Interviewer: The target is an OmpA family protein from Acinetobacter baumannii.

Target sequence: MPGSITFDTNKSNIKDQYKPEIAKVAEKLSEYPNATARIEGHTDNTGPRKLNERLSLARANSVKSALVNEYNVDASRLSTQGFAWDQPIADNKTKEGRAMNRRVFATITGSRTVVVQPGQEAAAPAAAQ

Starting nanobody: QVQLQESGGGLVQPGGSLRLSCAASGSTSSTYITGWYRQPPGKQREWVATITKLGNKIYADSVKGRFAISRDNAKNTVYLQMNDLKPEDTAVYYCNAYNGSLSSWGQGTQVTVSS

Predicted complex (target, then binder):
Amino acid sequence: MPGSITFDTNKSNIKDQYKPEIAKVAEKLSEYPNATARIEGHTDNTGPRKLNERLSLARANSVKSALVNEYNVDASRLSTQGFAWDQPIADNKTKEGRAMNRRVFATITGSRTVVVQPGQEAAAPAAAQ
Amino acid sequence: QVQLQESGGGLVQPGGSLRLSCAASGSTSSTYITGWYRQPPGKQREWVATITKLGNKIYADSVKGRFAISRDNAKNTVYLQMNDLKPEDTAVYYCNAYNGSLSSWGQGTQVTVSS
């Protein structure tokens, strides 16, 4: 799956910088009418467990809401699940690792297989400093 | 791979308007998602607006109501109409085309909003 959407601590709003990633998911679902997406929310390991259960689900639901409301994706094609801190992808002992763990990603099934390396976009020209 | 060329930048006073163009060659504009990004002086590049293959349009909160993205398939060009420009809109503006696998970037066009 192409890149994760990350969140600030205790936040579930989608930052503007990640809205193009939502558009990419919507486009894939449009290209493959039978495809479905599983949207998974996650937290770092700080704070109360029950808060993180709700927060991880809220993050996944924010992405689903954007797909439904802004791209008219049929809600029946989308599922959401929150995992709290149970599936870290980086070291929770570091600030950088916790930031990576505060994330949502979508797994699209039923689409044509495409071999894409995450982060392999062409580099933007450097802006003058 | 698609090649992109931005144009339409310049110096404008606050409250003014500019229209940026992103002309594509090598592929039609309707076969990719086109986005506008900007890099203000001394800051990281930020997303501004996107038009999808199906024509859906989305905007960053800071530009909603002032900017409008559009596509002219006959001219193979995506536009960004920028109205009510403010000094904080000063940046190099880039267009980006995403074909489902890879992105291509233009070289950028400078927009300066100053009195």

Designer: Every structure and outcome here is computed, so the rankings reflect predicted interfaces rather than measured affinities.

Interviewer: Numbering sequentially along each chain, what happens with the nanobody substitutions I58D and S101W?

Designer: This mutant ranks far worse than the start, and no reliable pose emerges. In CDR2, I58 originally rests against target K19 and Y71, while S101 in CDR3 has no steady contact. The pair alone cannot tell us which substitution is costly.

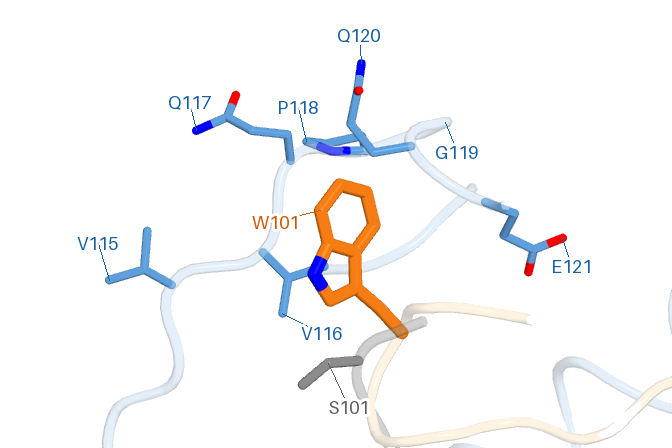
S101W is overlaid on the earlier pose near target V115 to E121, with the old side chain gray, the new one orange and target residues blue. The close-ups each come from a single predicted structure, whose polar contacts are dashed; the text follows the consensus of the predictions, so the two can differ.

Interviewer: And I58D by itself?

Designer: It ranks worse, again without a dependable pose. Aspartate probably cannot replace isoleucine's hydrophobic packing, even with a target lysine nearby. The drop is smaller, suggesting that S101W adds a cost in the pair. The start remains the working design.

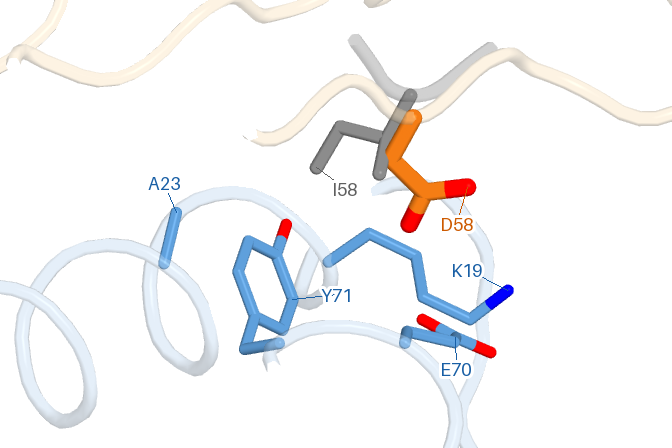
I58D is shown with target K19, A23, E70 and Y71.

Interviewer: What about L54R with Y98D?

Designer: The mutant is a better predicted binder and becomes the working design. In CDR2, L54 only grazes target E27 and S30, whereas arginine packs against that serine and hydrogen-bonds to it. In CDR3, D98 keeps the tyrosine's contact with target K24 and adds a salt bridge. Binder T52 also settles against target E27. Either substitution could be responsible.

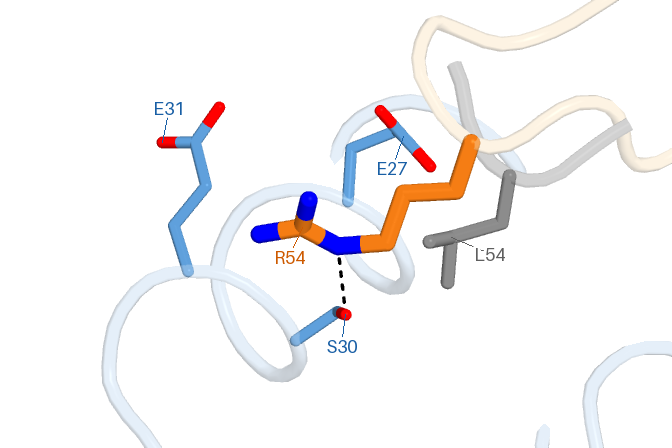
L54R is shown with target E27, S30 and E31.

Interviewer: How does T34L in CDR1 fare?

Designer: The ranking is essentially unchanged. Neither threonine nor leucine makes steady contact with the target here, so the working design keeps T34.

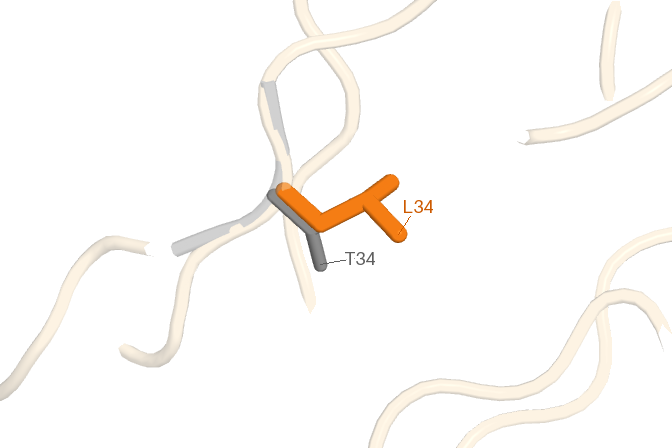
T34L is shown, with no target residue close enough to draw.

Interviewer: What does R54F do?

Designer: Predicted binding is far weaker, and the pose becomes uncertain. Phenylalanine cannot make arginine's hydrogen bond to target S30, and an uncharged ring probably suits this polar, acidic patch poorly. R54 stays.

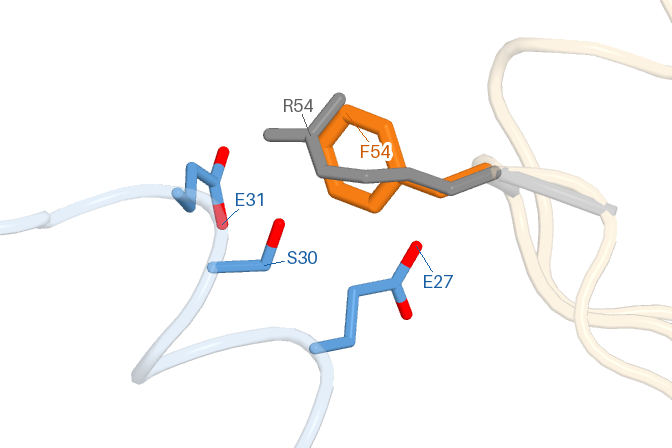
R54F is shown with target E27, S30 and E31.

Interviewer: And S30G with G100L on the nanobody?

Designer: That comes out ahead in the prediction, and both carry forward. Binder position 30, in CDR1, has no steady contact before or after. In CDR3, leucine reaches target K24 and K28, which glycine does not, plausibly lying along their hydrocarbon stems. That is the likelier explanation, though neither substitution is tested alone.

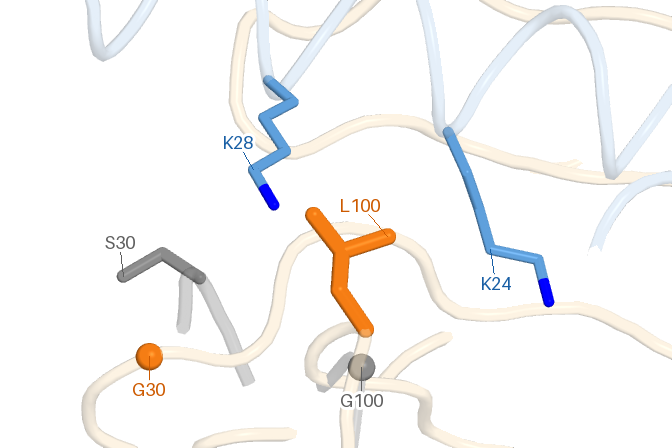
G100L and S30G are shown with target K24 and K28.

Interviewer: What comes of Y32F and I33G in CDR1?

Designer: They rank far worse, with no trustworthy pose, and are dropped. In the working design, binder Y32 lies against target E27, K28 and E31 and hydrogen-bonds to E31, while I33 touches target K24. The mutant removes both the hydroxyl and the neighboring side chain, and either loss could matter.

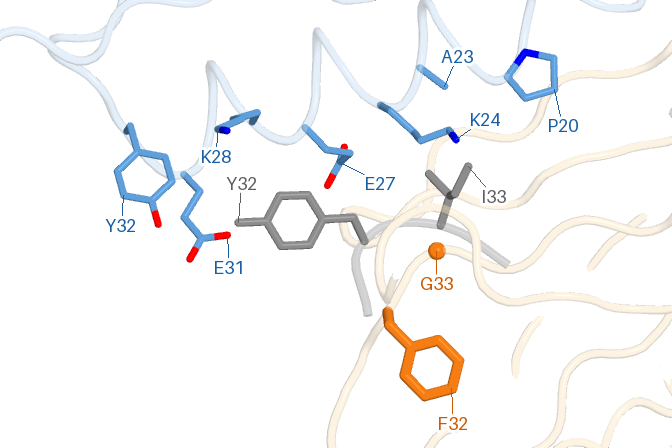
Y32F and I33G are overlaid on the earlier pose near target P20, A23, K24, E27, K28 and E31.

Interviewer: Suppose the nanobody takes Y32W and T52Y?

Designer: It is a much poorer predicted binder, and the model cannot place it with confidence. T52 in CDR2 normally packs against target E27 and hydrogen-bonds to it, just as binder Y32 does with target E31. Larger rings may crowd the helix and disrupt those bonds, but their effects cannot be separated. Neither is kept.

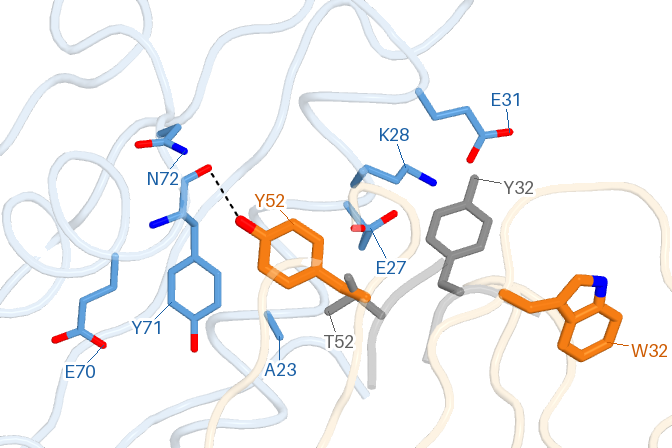
T52Y and Y32W are shown with target A23, E27, K28, E31 and Y71.

Interviewer: How about Y32F with R54Q?

Designer: This mutant falls behind in the prediction, so the working design stands. F32 holds none of the tyrosine's contacts steadily. Q54 packs against target S30 and hydrogen-bonds to it, but lacks the salt bridge and backbone hydrogen bond that R54 makes to target E27 in the working design. The hydroxyl and the positive charge may both count.

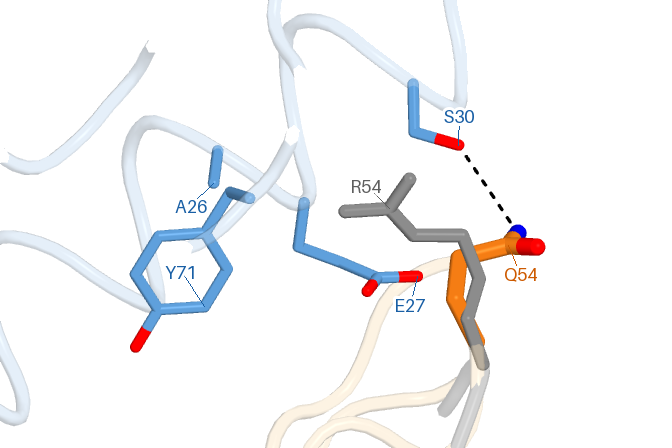
R54Q is shown with target A26, E27, S30 and Y71.

Interviewer: What happens with I33L alone?

Designer: Predicted binding is stronger, and L33 joins the working design. Isoleucine touches only target K24, while leucine extends across A23, K24 and E27. Moving the branch farther from the backbone seems to fit this helix surface better. Elsewhere, binder D61 gains packing against target D16, although binder K53 loses its backbone hydrogen bond to E27 and D98 its packing against K24.

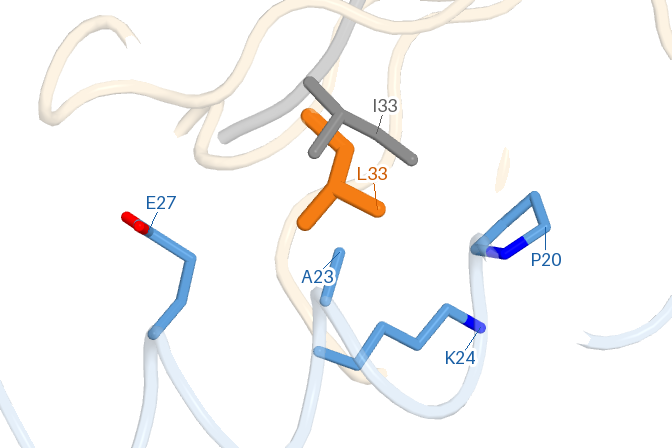
I33L is shown with target P20, A23, K24 and E27.

Interviewer: And K53V with L100T?

Designer: The pair ranks far worse and is discarded. Position 53 in CDR2 only brushes target E27 with either side chain. Threonine at 100 gives up leucine's packing against target K24 and K28, barely reaching the latter. That loss may explain the drop, though removing a positive charge near E27 could contribute.

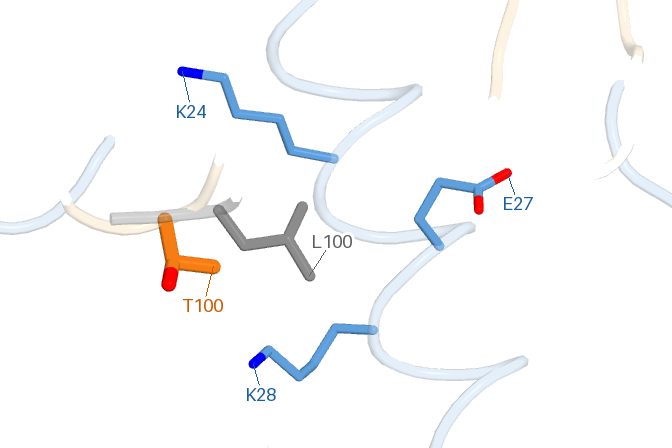
L100T is shown with target K24, E27 and K28.

Interviewer: What about T50L and K53H, both in CDR2?

Designer: They make a poorer predicted binder, so neither is retained. T50 scarcely touches target P20, whereas leucine packs against P20 and A23, and binder I58 regains contact with target Y71. Histidine, like lysine, only skims target E27. The contacts don't explain the decline, though losing the lysine's charge is a possibility.

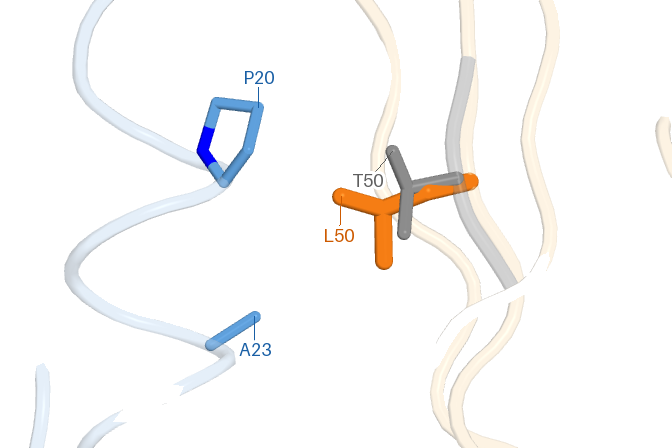
T50L is shown with target P20 and A23.

Interviewer: How does R54S compare?

Designer: It ranks worse. In the current pose, arginine lies against target E27 and S30, while serine hydrogen-bonds to E27 through both backbone and side chain. Binder K53 gains packing against E27 and T52 loses it. Hydrogen bonds alone apparently cannot replace arginine's reach and charge, so R54 remains.

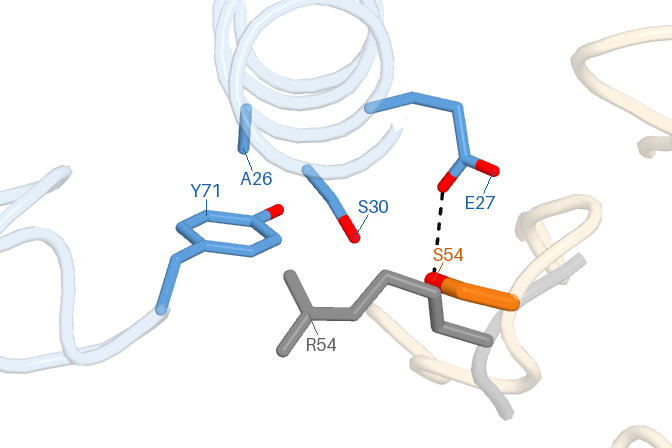
R54S is shown with target A26, E27, S30 and Y71.

Interviewer: What do N56Y and L100D do?

Designer: Together they come out ahead in the prediction and enter the working design. In CDR2, Y56 keeps asparagine's packing against target Y71 and adds a hydrogen bond to its backbone. D100 preserves leucine's contacts with target K24 and K28 and forms salt bridges to both, so its charge suits those lysines. Binder Y32 also gains packing against them, and K53 recovers its backbone bond to target E27. The credit cannot be divided between the substitutions.

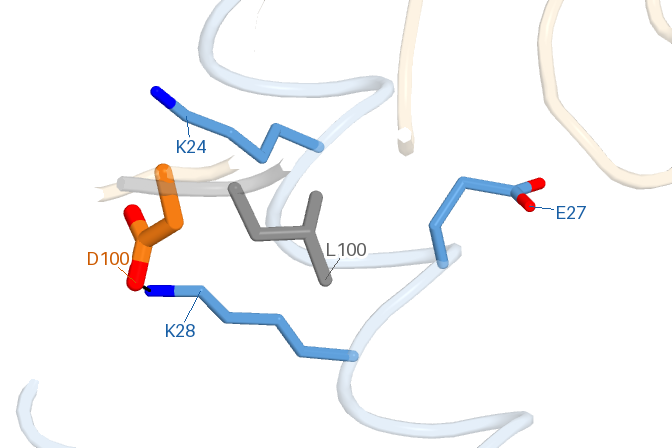
L100D is shown with target K24, E27 and K28.

Interviewer: And T50W with Y56K?

Designer: Predicted binding is much weaker, and both are rejected. Where threonine hardly reaches target P20, tryptophan presses against P20, A23 and K24. K56 still touches target Y71 but loses the hydrogen bond to its backbone. Meanwhile, binder Y32 loses contact with target K24 and E27, and L33 with target A23. The bulky ring may displace CDR1, though Y56K could share the blame.

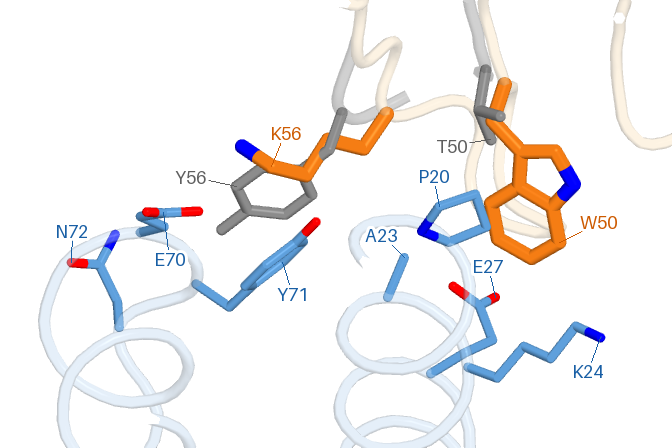
Y56K and T50W are shown with target P20, A23, K24, E27, E70 and Y71.

Interviewer: Which design is best overall?

Designer: The one carrying S30G, I33L, L54R, N56Y, Y98D and G100D. It ranks far better than the start, with a confidently predicted interface.

Final nanobody: QVQLQESGGGLVQPGGSLRLSCAASGSTSGTYLTGWYRQPPGKQREWVATITKRGYKIYADSVKGRFAISRDNAKNTVYLQMNDLKPEDTAVYYCNADNDSLSSWGQGTQVTVSS

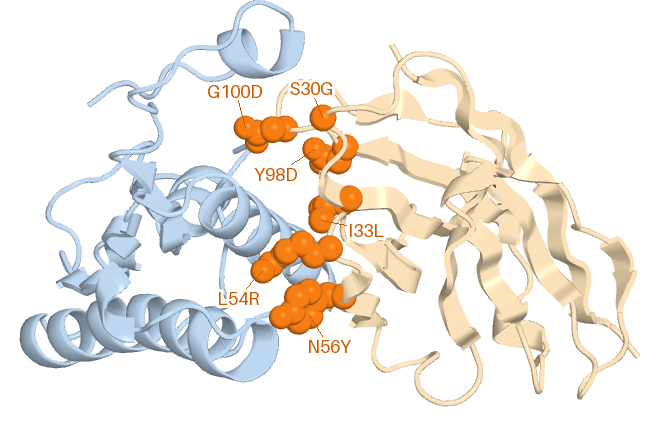
The final complex has the target in pale blue, the binder in pale orange and side chains that differ from the start as orange spheres.

Interviewer: What does this target want from a binder?

Designer: The predictions favor matching the charges along its helix. Binder aspartates at 98 and 100 meet target K24, with D100 also reaching K28. A long, positive arginine at 54 engages target E27 and S30, while the hydroxyls of binder T52 and Y32 bond to target E27 and E31, respectively.

They also favor well-fitted packing: binder L33 against target P20, A23 and K24, a hydrophobic I58 against K19, and Y56 against Y71. In the framework, W47 covers target D16, K19 and P20, and D61 forms a salt bridge with K19, though neither is varied.

The predictions argue against aspartate at binder position 58 and against phenylalanine or serine at 54. Less certainly, since the evidence comes from paired substitutions, they discourage bulk at 50 or 52, glycine at 33, threonine at 100, tryptophan at 101, and replacing Y32, K53 or Y56. Extra contacts alone do not guarantee stronger predicted binding.